# Substitutions in a minibinder against a NUMOD4 domain-containing protein

The target is a NUMOD4 domain-containing protein from Bacteroidota.

Target sequence: MVRFFATEKFKEITIEDPLQLRYAVSNYGRLISFLNKMEEGRLIKGSTQDGYRLFRYKTRVDGKIKNKHLFMAKLVAAYFLEKKSDDQVYVLHLDRNRANDFVENLRWATKEEMLEHQRTSPFVKAAREKVLEEKKFKNGHKLTLTQVKFIKKELLDPNRKTRLKILAKKFGISEMQLHRIKTGENWAHVQV

Starting binder sequence: GEYYEVDGNRVYSLEDDLVDVYAFSFKDDGKTHYYLLIILYAGEEEDAYLYEISEKRFEKFFEQ

Co-folded model of the target and the binder:
């Protein structure tokens, strides 16, 4: 049984893929599934990707099951906020908490506004100030998607159990190639 | 931020909206290197920049 908050409103979402249930999103960033009446529906907890909340669903296309996902912030914004222009295609979290999809915490943004949001991150600002302060700091090295996935999975995942030497040998990353990278794009990219 | 270790290397993770910042160490042949990784998310795209930093700068991410 789903109990609505006093100021919570649900709007049925339109999903063009064929589904067995209907779905609705609230201004509090909650999802329900239902058959006929929303008050008889079930709350969907959803999942996360990089700390962002998702609605994942399955659909059948040409006899094959396809996995789909929608970001909760975009769903809430699409149904409860108006865009000021067509180029507002990004959604920002005003309190910088990726999981807070309450409508008053969300804003449609242009690419330029999104880049400014990234640039004004206290963490990025602090890192940039330390870089510029010495004037000797060299530009960072831009990574490929494969390099980013490798670093996140193998160097930064607290659940990793494979020894790093074994991984470096397996993937040809002897001596941790990261410490040998001496060129890259300048720091100004973080500011755009 | 979240502090943890992976295979004896120190990691500090900072999540912001559309930005990840990692400060991490890597031991190689008894020598420790220090890195800053900044990941910027933009819809379907992500850009990531890696910086080698001094131990002094690395430790400043843990001082708050």
């Amino acid at each position: 049984m789903v109990r609505f908050f006093a100021t919570e409103k649900f709007k049925e979402i339109t999903i063009e893929d064929p589904l067995q249930l209907r779905y609705a999103v609230s201004n509090y960033g909650r999802l329900i599934s239902f058959l006929n009446k929303m008050e008889e529906g079930r709350l969907i907890k959803g999942s996360t990707q990089d700390g962002y909340r998702l609605f994942r669903y399955k659909t059948r296309v040409d006899g094959k099951i396809k996995n789909k996902h929608l970001f909760m912030a975009k769903l809430v914004a699409a149904y409860f906020l108006e865009k000021k222009s067509d180029d507002q295609v990004y959604v920002l979290h005003l309190d910088r908490n990726r999981a807070n999809d309450f409508v008053e915490n969300l804003r449609w943004a242009t690419k330029e506004e999104m880049l400014e949001h990234q640039r004004t991150s206290p963490f990025v600002k602090a890192a940039r100030e330390k870089v510029l302060e010495e004037k000797k700091f060299k530009n960072g090295h831009k990574l490929t998607l494969t390099q980013v996935k490798f670093i996140k999975k193998e160097l930064l995942d607290p659940n990793r159990k494979t020894r790093l030497k074994i991984l470096a040998k397996k993937f040809g990353i002897s001596e941790m190639q990261l410490h040998r990278i001496k060129t890259g794009e300048n720091w100004a990219h973080v500011q755009v | 931020g979240e502090y943890y270790e992976v295979d004896g290397n120190r990691v500090y993770s900072l999540e912001d909206d559309l930005v990840d910042v990692y400060a991490f160490s890597f031991k190689d042949d008894g020598k420790t290197h220090y890195y800053l990784l900044i990941i910027l998310y933009a819809g379907e795209e992500e850009d990531a920049y890696l910086y080698e930093i001094s131990e002094k700068r690395f430790e400043k991410f843990f001082e708050q």

All structures and binding effects described here come from computation, not from measurement.

Step 1. The starting binder is the first template, the design against which a variant is judged. Asp20→Trp replaces a strand 3 residue salt-bridged to target Arg98, and Tyr51→Asp a strand 5 ring resting on target Gly140. Predicted affinity for the pair is compromised. Trp20 lies against target Asp50, Tyr52 and Arg98, while Asp51 keeps the Gly140 contact and pairs with target Lys182. Losing the Arg98 bridge or the ring may outweigh these gains.

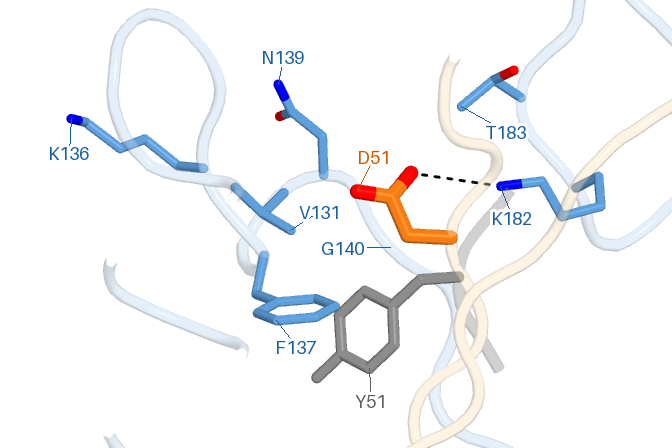
Tyr51→Asp near target Phe137, Gly140 and Lys182, with the old side chain gray, the new one orange and target residues blue. The close-ups each come from a single predicted structure, whose polar contacts are dashed; the text goes by what most predictions agree on, which may be fewer bonds.

Step 2. Tyr49→Ser shrinks a strand 5 side chain that leans on target Lys142. Following this substitution, the binder is predicted to bind more weakly. Serine only grazes target His141 and Lys142, which suggests that this site needs a broad surface to cover lysine's hydrocarbon stem.

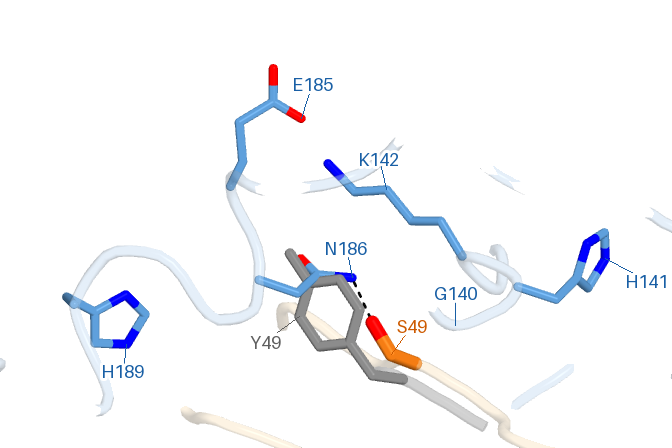
Tyr49→Ser beside target His141 and Lys142.

Step 3. Tyr41→Asn alters a strand 4 residue that hydrogen-bonds to target Lys152 and, through its backbone, to target Gln118. Swapped into the template, it impairs modelled binding. Asparagine makes only marginal contact with Gln118 and is probably too short to reach the lysine.

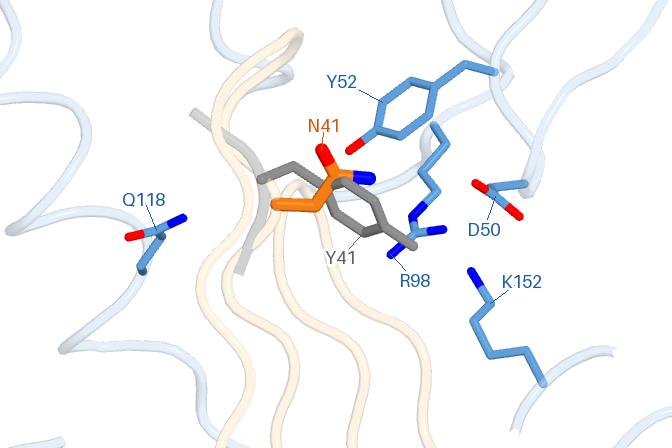
Tyr41→Asn with target Gln118 and Lys152.

Step 4. Asp7→Arg reverses the charge of a loop residue paired with target Arg160. According to the structural model, it greatly decreases binding. The variant cannot be placed reliably on the target; repulsion between the two arginines is a plausible cause.

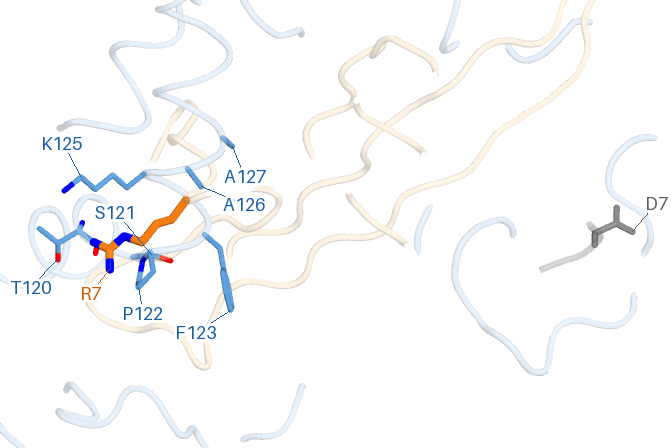
Asp7→Arg overlaid on the template's pose, with target Pro122, Phe123 and Lys125.

Step 5. Asp20→Glu lengthens the acid paired with target Arg98, and Tyr49→Trp enlarges the ring on target Lys142. Carrying both, the binder forms a stronger predicted interaction and becomes the template. Glu20 bridges target Arg98 and Lys152, despite the like charge of target Asp50 nearby, and Trp49 covers target His141, Lys142 and Val190. Longer reach, wider coverage or both could be responsible.

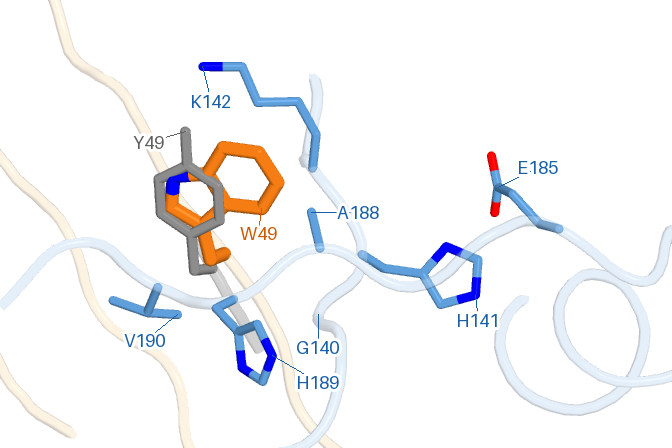
Tyr49→Trp among target His141, Lys142 and Val190.

Step 6. Glu46→Asn and Ala48→Val both fall in strand 5. Glu46 touches target Leu145 near target Asp50, and Ala48 shares a backbone hydrogen bond with target Leu143. Computed affinity for this pair is severely compromised. No dependable bound arrangement emerges. A branched valine might crowd the backbone pairing, although the loss of Glu46 could also matter.

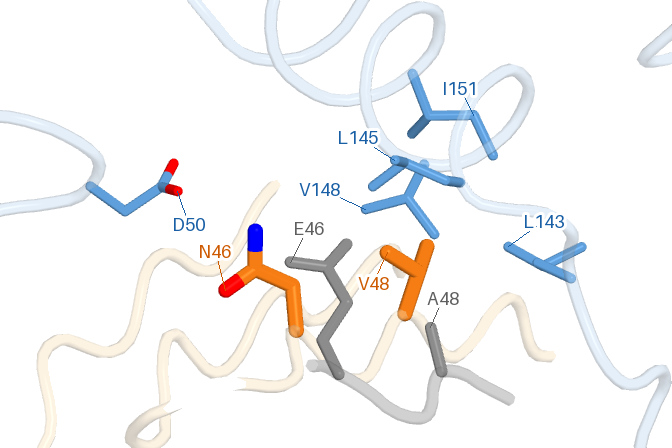
Ala48→Val and Glu46→Asn overlaid on the template's pose, near target Leu143, Leu145 and Val148.

Step 7. Glu15→His removes a strand 2 acid that lies along target Arg98 and forms a salt bridge with it. With this substitution, the binder is expected to bind more weakly. Histidine merely brushes target Asp50, Arg98 and Phe123. Its compact ring may fit here less well than a long, flexible chain.

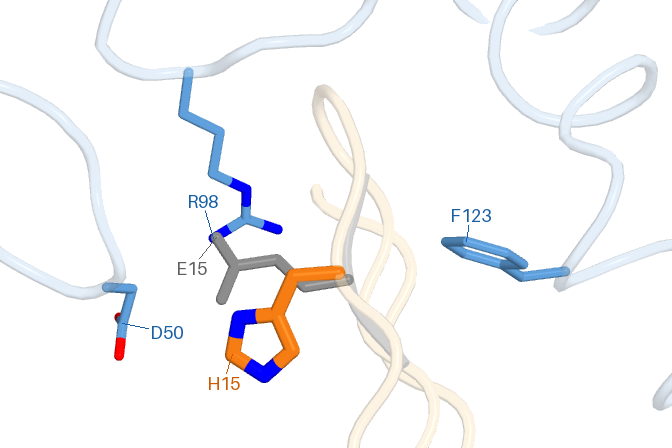
Glu15→His with target Asp50, Arg98 and Phe123.

Step 8. Asp17→Tyr changes a loop residue that hydrogen-bonds, by side chain or backbone, to target Tyr52, His93, Arg96 and His117. Placed in the template, it sharply impairs predicted binding. The binder's position becomes uncertain, probably because a bulky ring cannot fit this close polar network.

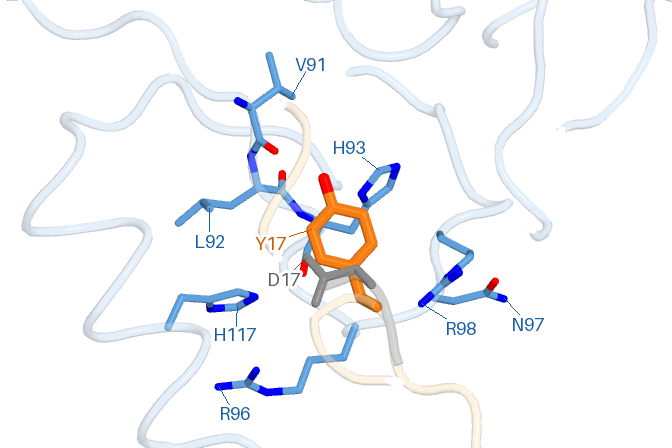
Asp17→Tyr overlaid on the template's pose, among target His93, Arg96 and His117.

Step 9. Phe26→Trp enlarges a strand 3 ring touching target Leu155, while Trp49→Glu removes the ring covering target His141, Lys142 and Val190. In the structural model, the pair decreases binding greatly and leaves no trustworthy complex. A need for an aromatic residue at binder position 49 would agree with step 2, but Trp26 may also be too large.

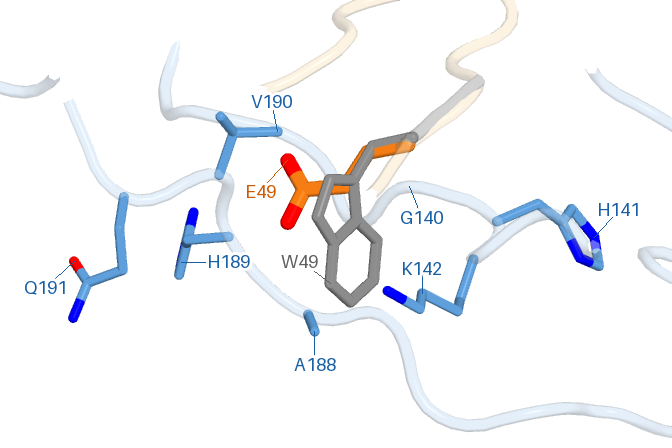
Trp49→Glu overlaid on the template's pose, near target His141, Lys142 and Val190.

Step 10. Asp7→Glu extends the acid paired with target Arg160. Tyr51→Arg replaces a ring that now contacts target Phe137, Asn139, Gly140 and Val190. Carrying both, the binder forms a far weaker predicted interaction than the template. Its contacts cannot be assigned. Both variants lacking Tyr51 fare worse, hinting that the ring matters, though neither tests it alone.

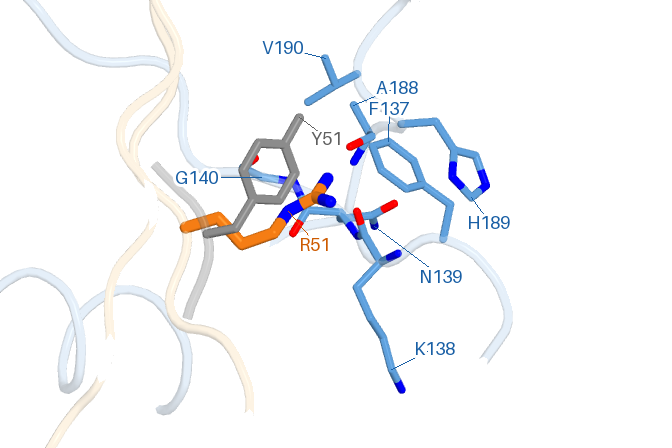
Tyr51→Arg overlaid on the template's pose, near target Phe137, Gly140 and Val190.

Step 11. Tyr41→Leu removes the hydroxyl bonded to target Lys152 and the ring against target Asp50, Tyr52 and Arg98. Arg57→His shortens a helix residue touching target Val131 and Glu134. Predicted affinity for the combination is heavily compromised, and the binding geometry is unresolved. Leucine cannot make tyrosine's side-chain hydrogen bond, which may explain part of the drop.

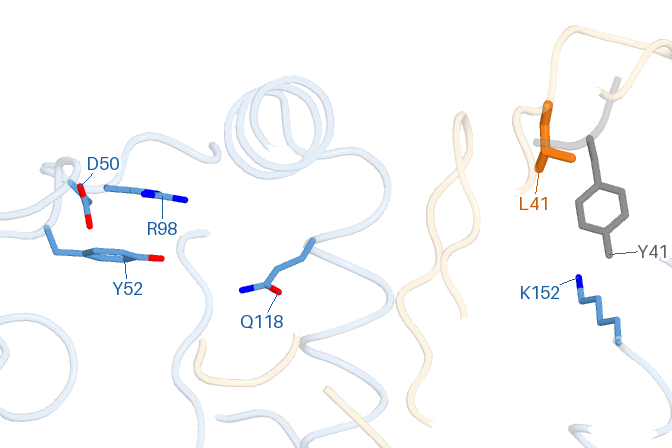
Tyr41→Leu with target Tyr52, Arg98 and Lys152.

Step 12. Asp17→Glu lengthens the loop acid bonded to target His93 and His117, and Arg57→Lys changes the base beside target Val131 and Glu134. Following these substitutions, the binder is predicted to bind much more weakly. It has no well-defined placement although both charges are preserved, so exact length or shape probably matters at one or both sites.

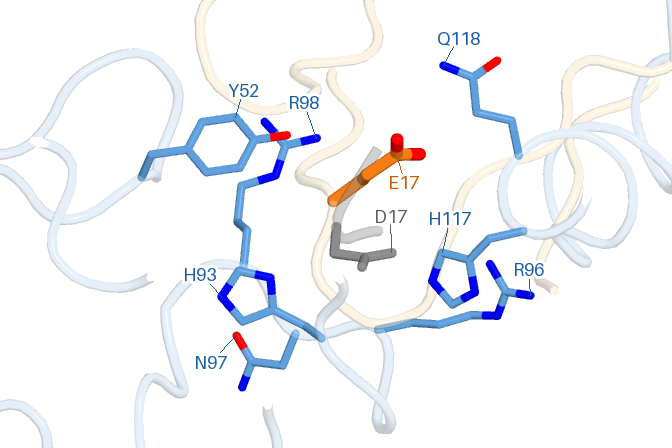
Asp17→Glu overlaid on the template's pose, among target Tyr52, His93 and His117.

Step 13. Tyr4→Leu replaces a strand 1 ring that rests on target Leu156 and Pro158 and hydrogen-bonds to the former's backbone. Glu52→Arg reverses a strand 5 charge with no consistent target partner. Introduced into the template, they badly impair modelled binding. No reliable complex results. Losing the tyrosine's contacts is the simpler explanation, but the charge reversal may contribute.

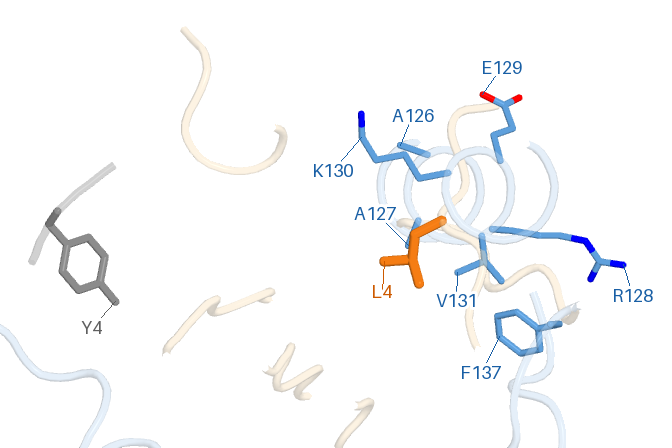
Tyr4→Leu overlaid on the template's pose, with target Ala127, Lys130 and Val131.

Step 14. Leu14→Ala trims a strand 2 side chain touching target Phe123. According to the structural model, it increases binding, and this variant becomes the template. Alanine still meets Phe123, and binder Trp49 gains contact with target Gly140. Relief of crowding is possible, but the contacts do not clearly explain the gain.

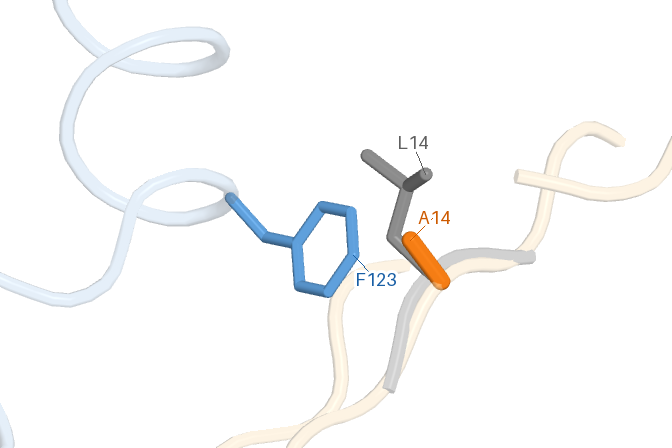
Leu14→Ala beside target Phe123.

Step 15. Glu15→Arg reverses the charge paired with target Arg98. Arg57→Thr shortens the helix residue that now bridges to target Glu133 and touches target Val131 and Glu134. Carrying both, the binder forms a stronger computed interaction and takes over as the template. Arg15 lies along Arg98 despite their like charges and hydrogen-bonds to the backbone of target Asp50. Thr57 hydrogen-bonds to Glu134, while binder Lys56 picks up the Glu133 bridge. These contacts may more than repay those lost, though neither substitution can be credited alone.

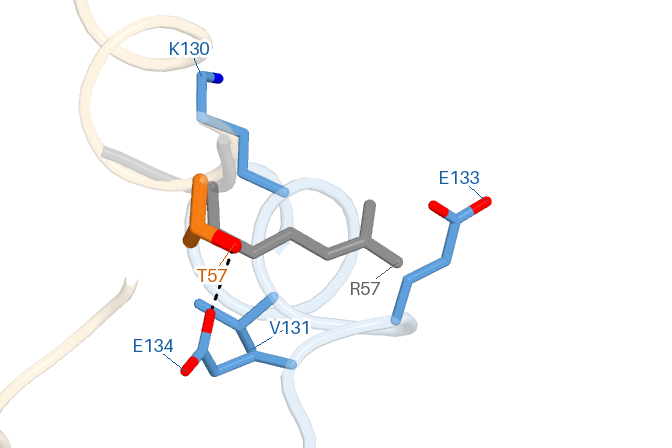
Arg57→Thr with target Val131, Glu133 and Glu134.

Step 16. Leu36→Asp and Ile38→Lys put charges in strand 4 where nonpolar side chains meet target Phe137 and Trp187, respectively. Expected affinity for the pair is greatly compromised. The model finds no convincing way to seat the binder, plausibly because burying charges against this aromatic patch strips them of water.

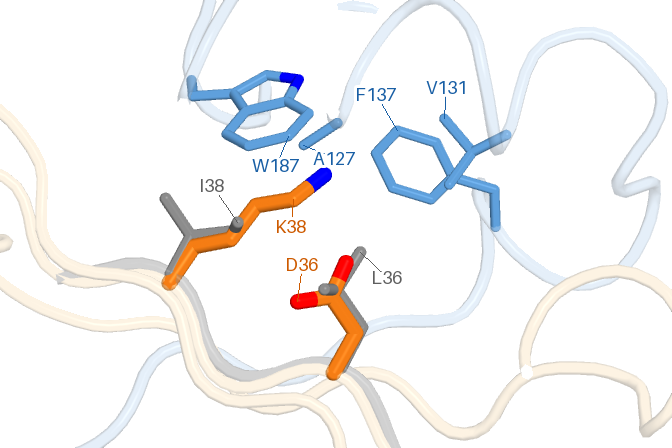
Ile38→Lys and Leu36→Asp overlaid on the template's pose, near target Phe137 and Trp187.

Step 17. Tyr35→Val changes a strand 4 residue without lasting target contact, and Phe61→Asn removes a helix ring lying on target Ala127 and Lys130. After these substitutions, the binder is predicted to bind far more weakly. Val35 skims target Ile173, Asn61 keeps only Lys130, and binder Tyr4 loses its hold on target Leu156 and Pro158. Removing the rings may shift how the whole binder sits.

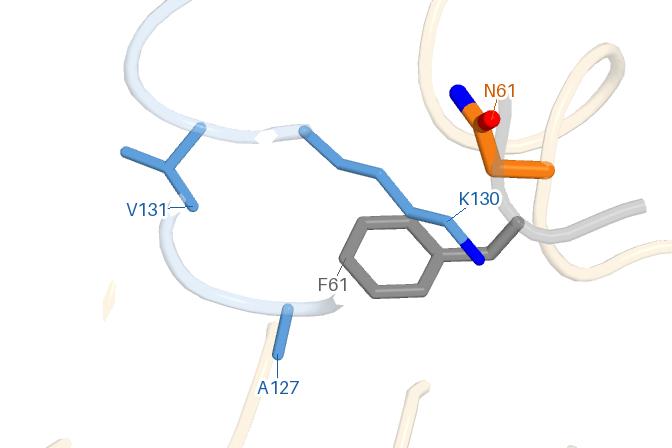
Phe61→Asn with target Ala127, Lys130 and Val131.

Step 18. In strand 3, Glu20→Asp shortens the acid bridging target Arg98 and Lys152, and Val21→Leu enlarges a residue touching target Phe123. Swapped into the template, the pair leaves predicted binding about the same and is not carried forward. Asp20 retains only the Arg98 bridge, Leu21 meets target Ala127, and binder Phe24 and Tyr35 gain contact with target Ile173. Gains and losses may cancel.

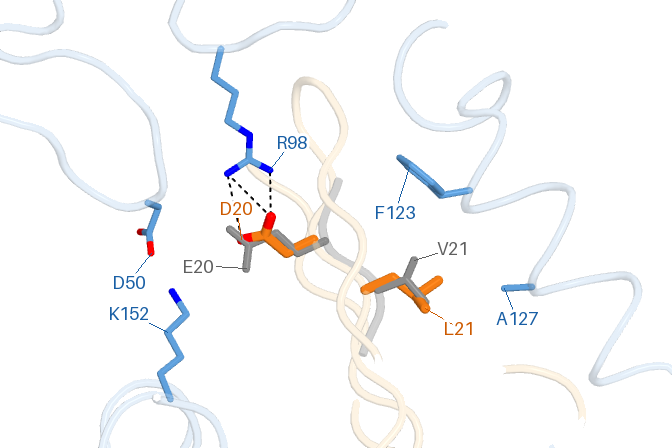
Glu20→Asp and Val21→Leu with target Arg98, Phe123, Ala127 and Lys152.

The best design overall is the template from step 15, which is predicted to bind far better than the start, with a confidently modelled interface. It carries Leu14→Ala, Glu15→Arg, Asp20→Glu, Tyr49→Trp and Arg57→Thr.

Final binder sequence: GEYYEVDGNRVYSARDDLVEVYAFSFKDDGKTHYYLLIILYAGEEEDAWLYEISEKTFEKFFEQ

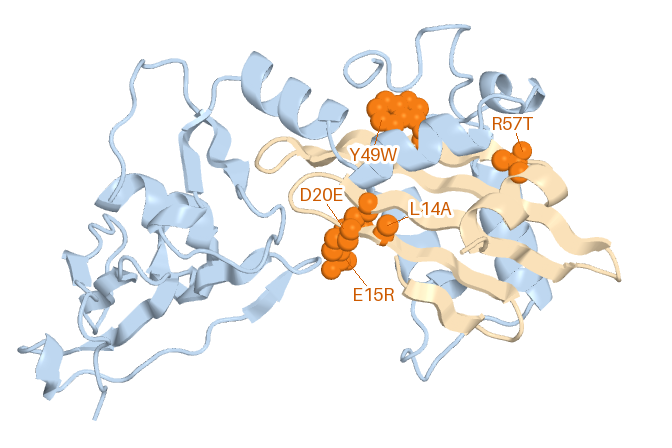
The whole final complex, with the target pale blue, the binder pale orange and side chains that differ from the start as orange spheres.

The predictions favor a binder that meets the target's basic, polar region around His93, Arg96, Arg98 and His117 with well-fitted acids: Asp16 and Asp17 in the loop, and glutamate or aspartate at position 20. Nearby on the binder, they favor a small residue at 14, a long one at 15 (arginine, when accompanied by Thr57), and a tyrosine at 41 that reaches target Lys152.

Along target residues 141 to 143, they favor backbone pairing through binder positions 48 and 50, with a large aromatic side chain at 49. Paired substitutions suggest, less directly, keeping the binder's rings at 4, 51 and 61 and its nonpolar side chains at 36 and 38. The predictions argue against arginine at binder position 7, extra bulk at 17, shorter side chains at 41 and 49, and charges facing target Phe137 and Trp187.